The target is acetolactate synthase from Rhodobacterales, possibly a single domain of it: MALAVASAASTTLANNLLPVPSGQPVELGNVLLDTNPGELWVRFRFIAPKIGSTVGQISYDVSVIDMAHLCQTLAIPYVAQHELEPARVVISFSDRAVEFGASDPDVTQFFEVYRLEQSMCIWEAL

The starting design is a 63-residue minibinder with three helices: MSEEERLERALALSERMLRDPNEADFFRQHLQRRRRTASSRERRIYDILLEKVEEYMRRRAAA

The two are predicted to dock like this:
């Protein structure tokens, strides 16, 4: 147990955790700018360890609400700050860190695709 | 949006998702989750998308 400066209830690193409606622990892993082919898709890749838990697993349906929240509260400000014009935004949750382009059958991953209109995330229902 | 437009958009997005072969299995699992709770109308769309993804994965495995 690290004596961190953060007093995190039900988390290990409160400074890295992002608030989401379900209360599950979520942190940003990385952001990828994907231009293959041509049009920009920005992928926000989060770590959400409880989606892969065998006990108290956070379901896909609960996570969809959290992902929409993160698209609106994190992705929208991010693309504005960096002056990006993505054709699509992808929000993904993985239960553990995985390198982009790596295949790991033990990883649980959920994701959703959005388009951005007038600073709003529009769910593509893919 | 009409069902035809819905399907056309979904097919285009699926084509983009499949350009990363390391992500194809995650995409297949995603479609399976969506299909599980879909209405009968939406289920038909997911059946079509899953057929495309599974054919893509079979062709990649054969190469």
């Amino acid at each position: 147990m690290a004596l961190a400066v953060a007093s995190a209830a039900s988390t290990t690193l409160a400074n890295n955790l992002l608030p989401v409606p379900s209360g599950q622990p979520v942190e940003l892993g990385n952001v990828l700018l994907d231009t293959n082919p041509g049009e920009l898709w920005v992928r926000f890749r989060f770590i959400a360890p409880k989606i892969g838990s065998t006990v108290g697993q956070i379901s896909y349906d609960v996570s969809v609400i959290d992902m929409a929240h993160l698209c609106q509260t994190l992705a929208i400000p991010y693309v504005a700050q960096h002056e990006l014009e993505p054709a699509r935004v992808v929000i993904s949750f993985s239960d553990r860190a995985v390198e982009f382009g790596a295949s790991d059958p033990d990883v649980t991953q959920f994701f959703e695709v959005y388009r951005l209109e007038q600073s709003m995330c529009i769910w593509e229902a893919l | 949006m009409s069902e035809e437009e819905r399907l056309e958009r979904a097919l285009a997005l699926s084509e983009r998702m499949l350009r990363d072969p390391n992500e194809a299995d995650f995409f297949r699992q995603h479609l399976q989750r969506r299909r599980r709770t879909a209405s009968s109308r939406e289920r038909r769309i997911y059946d079509i998308l899953l057929e495309k993804v599974e054919e893509y994965m079979r062709r990649r495995a054969a190469a």

The site is mostly strands and loops. Binder helix 1 lies against target W41 and the loop around P37. Helix 2 meets target Y60 and the strand from Q109 to F111, and all three helices reach the target's last residue, L126. Every structure here, like every gain, loss or tie, is computed rather than measured. Each candidate is made from and compared with the baseline, the best design so far.

## H30V

Following H30V, how does the binder compare with the baseline? It is predicted to bind far worse. Binder H30 rests against target F111 and hydrogen-bonds to the backbone of F111 and L126. With valine, the binder cannot be placed reliably, plausibly because this short, nonpolar side chain can make neither bond.

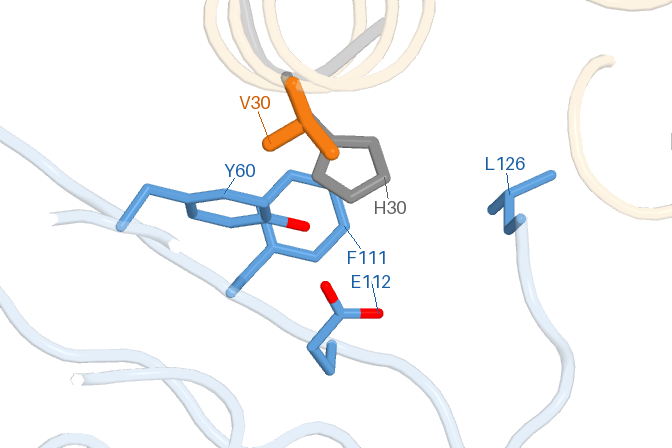
H30V beside target Y60, F111, E112 and L126, with the variant overlaid on the earlier pose, the old side chain gray, the new one orange and target residues blue. Here and below, any dashes link polar atoms that lie close in one sampled model; the text goes by what most predictions agree on, which may be fewer bonds.

## D20Q and R33A

What outcome should we expect from D20Q with R33A? Binding is likely impaired. Binder Q20 settles against target F100, which aspartate only grazes, but A33 gives up arginine's packing with target Y60 and F110 and its bond to the Q109 backbone. Binder R16 also rearranges, losing its salt bridge to target D34. Either mutation could be responsible.

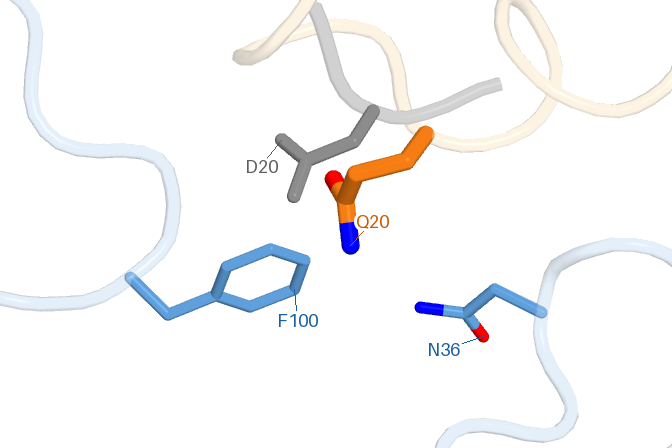
D20Q beside target N36 and F100.

## R16F and R33Y

Suppose we swap in R16F and R33Y: is that an upgrade? No, the prediction is a large downgrade. Binder R16 pairs with target D34 and bonds to the backbone of D34, N36 and E39, while binder R33 holds the target's Q109 backbone. No dependable complex emerges with both replaced, suggesting that these rings cannot stand in for the polar contacts.

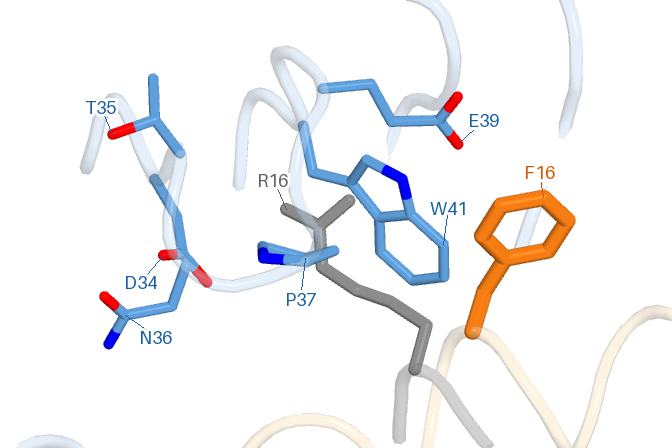
R16F among target D34, N36, P37, E39 and W41.

## R6P and A10M

Does R6P with A10M improve, impair or maintain binding? It likely impairs it. Binder M10 packs against target L126, which alanine scarcely reaches, but P6 loses arginine's hydrogen bond to the target A125 backbone. Proline may also unsettle helix 1, though the two mutations' effects cannot be separated.

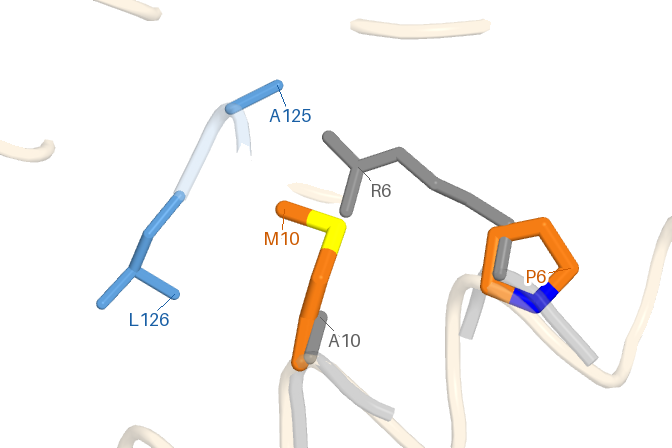
A10M and R6P beside target A125 and L126.

## Y46R

What is the likely effect of Y46R? A predicted loss in binding. Arginine keeps tyrosine's hydrogen bonds to the backbone of target A125 and L126, but no longer packs against L126. The ring's nonpolar surface therefore seems to matter alongside the bonds.

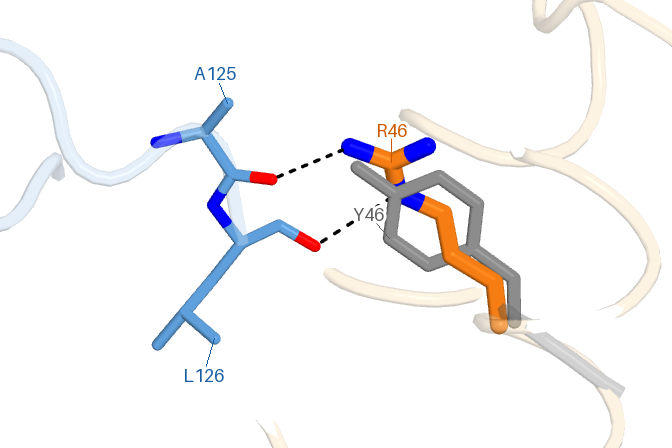
Y46R beside target A125 and L126.

## R19A and F26W

Is the candidate with R19A and F26W tighter or looser than the baseline? Much looser, as modelled. Binder A19 lets go of target P37. Where F26 lies against target V107 and Q109, tryptophan only brushes Q109. The larger ring may fit poorly, but this pair does not isolate it.

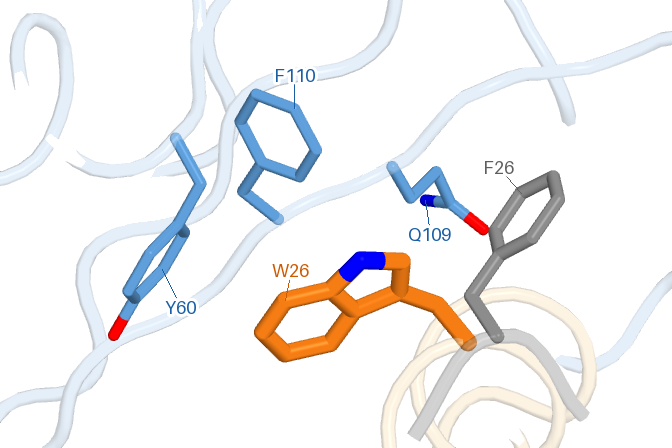
F26W near target Y60, Q109 and F110, with the old binder overlaid on the new pose.

## R16E

After R16E, how does binding compare with the baseline? It is computed to be far worse. Glutamate still touches target W41, but forfeits arginine's backbone bonds and D34 salt bridge, and sits near the target's acidic E39. Binder R9 and F26 also lose contacts with target E124 and V107, respectively. The cost may come from these combined losses more than from charge alone.

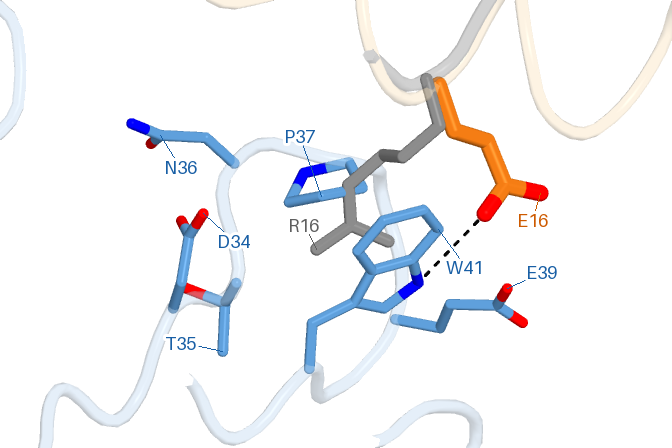
R16E among target D34, N36, P37, E39 and W41.

## A10E

What should we expect of A10E? Binding is likely impaired, and severely. Binder A10 sits just within reach of target L126, and the glutamate candidate finds no convincing placement. A charge is probably unwelcome beside that leucine.

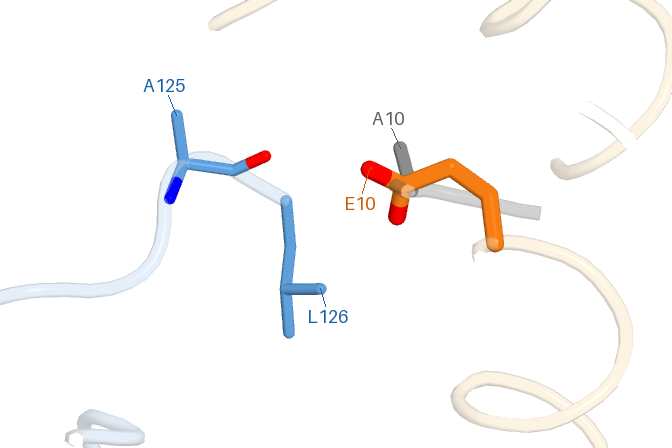
A10E near target A125 and L126.

## R16K and F26Y

Would swapping in R16K and F26Y be an upgrade? Yes, a predicted upgrade. Binder K16 trades arginine's network for a salt bridge to target E39 and stays against W41. Binder Y26 leaves target V107, keeps Q109 and bonds to the D104 backbone, presumably through its hydroxyl. Binder E23 gains a bond to the target G101 backbone. Credit cannot be divided, and both mutations enter the baseline.

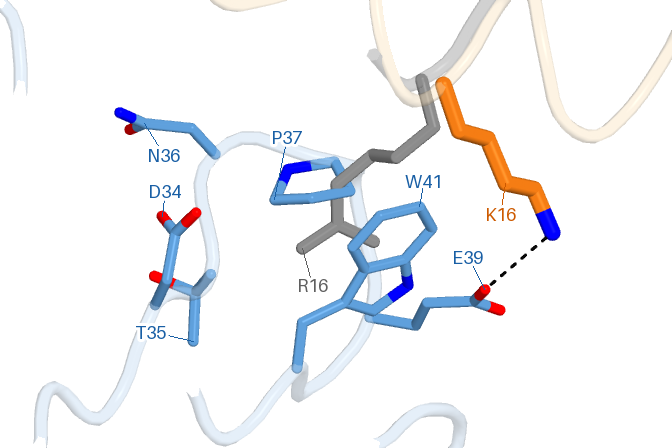
R16K among target D34, N36, P37, E39 and W41.

## E23M and Y26F

Do E23M and Y26F improve, impair or maintain binding? They likely impair it. Binder M23 still rests on target F100, and F26 on target Q109, but the bonds to the target backbone at G101 and D104 vanish. Packing alone apparently does not make up for the missing polar groups.

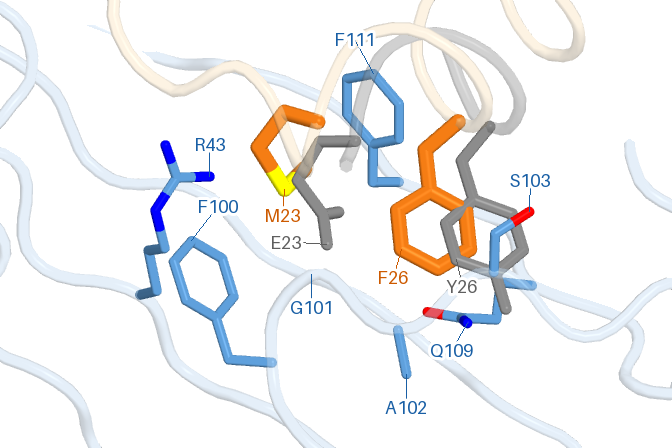
Y26F and E23M near target F100, G101, S103 and Q109.

## N22G

What is N22G likely to do? It brings a predicted gain in binding. Binder N22 packs against target G101 and bonds to its backbone, whereas glycine merely skims G101 to S103. Neighbouring binder E23 now packs against G101. Perhaps removing the side chain lets the two loops settle together more easily. N22G joins the baseline.

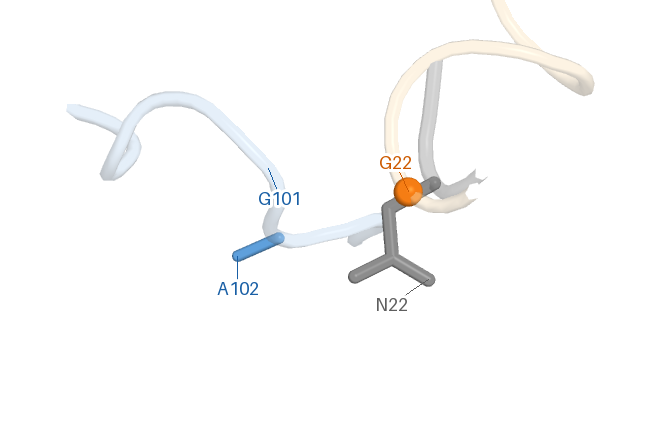
N22G beside target G101 and A102.

## Y26Q and H30K

With Y26Q and H30K, is the binder tighter or looser? It is predicted to be much looser. Binder Q26 touches target Q109 and F111 but loses the D104 bond, and binder E23 releases target G101. Yet K30 keeps histidine's contacts and adds others, including a hydrogen bond to target Y60 and a salt bridge to E112. The contacts alone do not explain so large a drop.

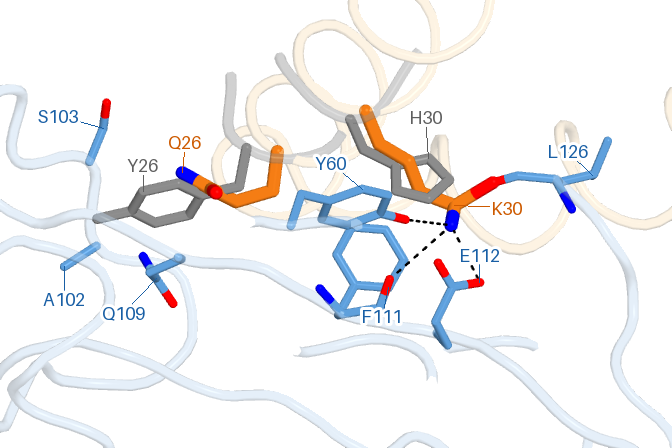
H30K and Y26Q among target Y60, Q109, F111, E112 and L126.

## K16A and E23Q

Following K16A and E23Q, how does the binder compare? It is expected to bind better. Binder A16 keeps lysine's packing with target P37 and W41, while binder R19 takes over its bond to the P37 backbone. Binder Q23 stays on target F100 but leaves G101. These contacts offer no clear cause for the gain. Both mutations carry forward.

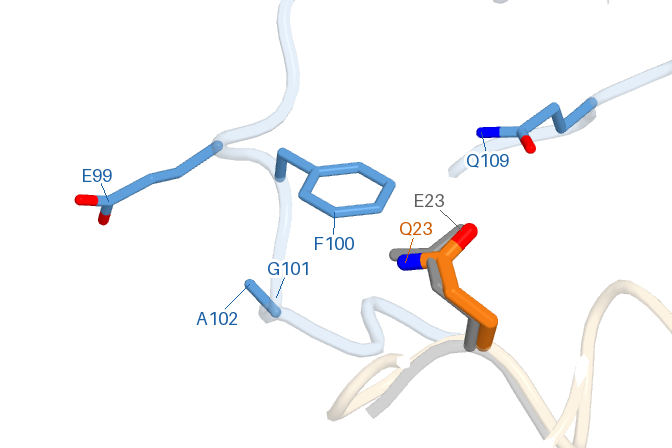
E23Q near target F100, G101, A102 and Q109.

## A16E

What is the expected outcome of A16E? Binding is likely comparable, so A16 stays. Glutamate preserves alanine's packing with target P37 and W41 despite the nearby negative E39. Unlike R16E, this mutation has no arginine network to remove, which may explain why the same residue is now tolerated.

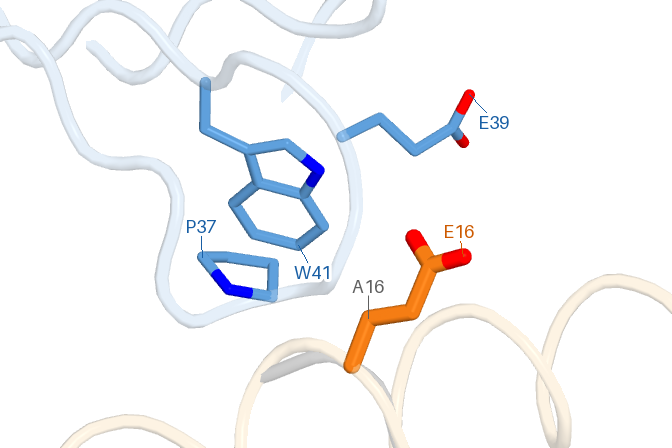
A16E beside target P37, E39 and W41.

## R6M and G22Y

Suppose we introduce R6M and G22Y: is that an upgrade? No, it is a steep predicted downgrade. Binder M6 loses the bond to the target A125 backbone. Y22 makes fuller contact with target G101 than glycine does, but binder D20 loses its bond to target N36. The missing arginine, a crowded loop or both could be at fault.

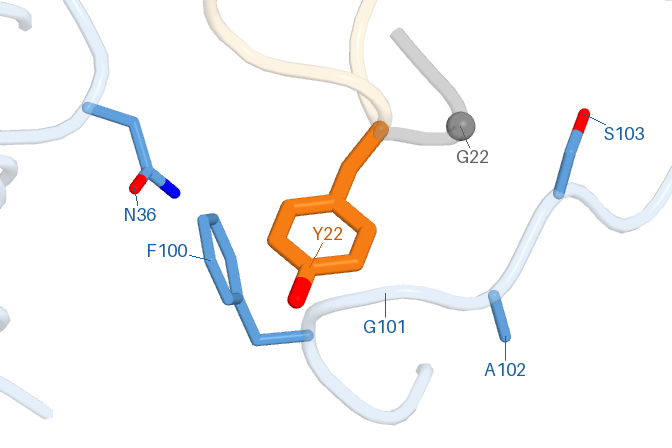
G22Y near target N36, F100, G101 and S103.

## F27L and R33F

Does F27L with R33F improve, impair or maintain binding? It likely impairs it. Binder L27 keeps target L126 but loses F111. Binder F33 keeps target F110 but loses Y60 and the Q109 backbone bond. Each replacement seems to do only part of the original's job.

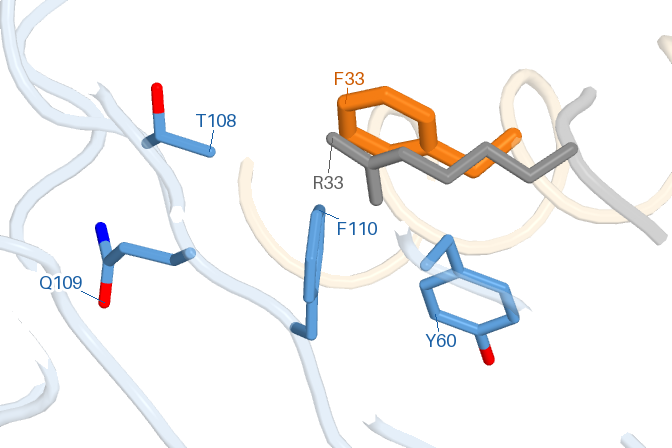
R33F near target Y60, T108, Q109 and F110.

## R19A and L31F

What is the likely effect of R19A with L31F? A large predicted loss in binding. Binder A19 gives up the bond to target P37, while F31 presses against target L126, which leucine hardly meets. Binder D20 loses its salt bridge to target R43, and binder R34 leaves target W123. The added bulk may shift the interface.

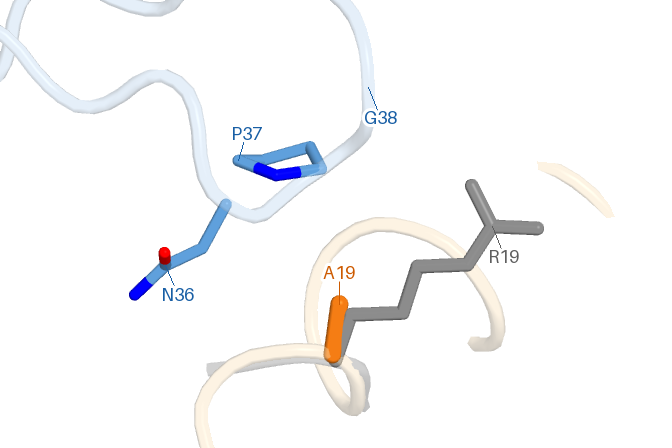
R19A beside target N36, P37 and G38.

## R19A and S39T

Is the candidate with R19A and S39T tighter or looser? Neither, as its predicted affinity roughly matches the baseline, which stays. Binder A19 exchanges arginine's hold on target P37 for packing with N36, and binder position 39 makes no lasting contact either way. R19 thus looks dispensable here, which points to L31F in the previous loss and, less directly, to F26W earlier.

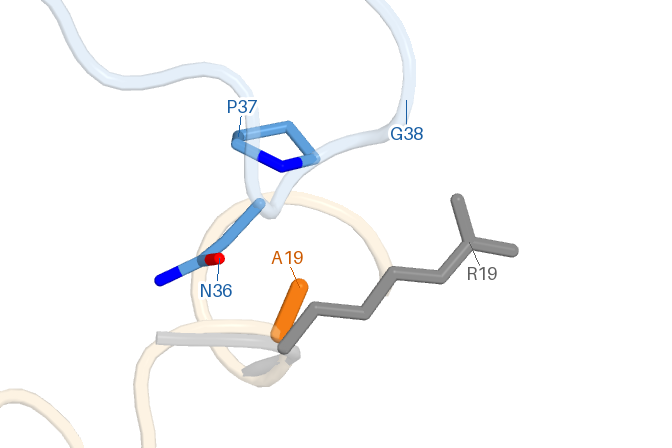
R19A beside target N36, P37 and G38.

## What this target wants

The best design carries R16A, N22G, E23Q and F26Y, and is predicted to bind far better than the start, with a confidently modelled interface: MSEEERLERALALSEAMLRDPGQADYFRQHLQRRRRTASSRERRIYDILLEKVEEYMRRRAAA

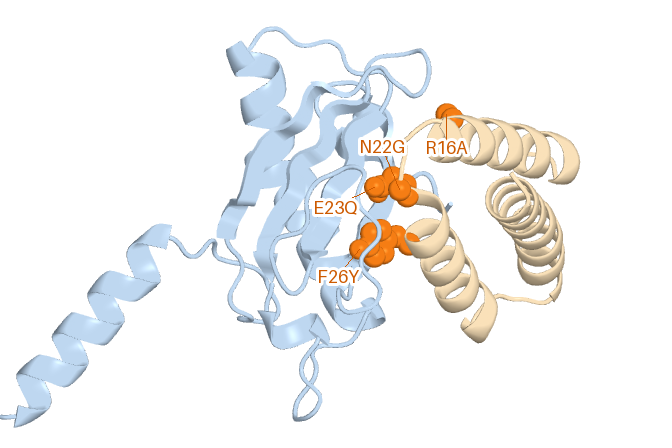
The final complex, with the target pale blue, the binder pale orange and side chains that differ from the start as orange spheres.

The predictions favor a nonpolar centre, with binder L13, M17, F27 and Y46 covering target W41, F111 and L126, although L13 and M17 are never varied. Around it, they favor side chains that hydrogen-bond to the target's backbone: histidine at binder position 30, tyrosine at 26 and 46, and arginine at 6 and 33. Single mutations support H30 and Y46, while the others rest on paired changes.

Near the target's loops, the predictions favor glycine at binder position 22, and alanine at 16 together with glutamine at 23, though what position 16 tolerates depends on its surroundings. They argue against glutamate at 10, valine at 30 and arginine at 46, and more tentatively against larger rings at 26 and 31. Extra contacts are no guarantee, since a candidate can add several and still be predicted to bind worse.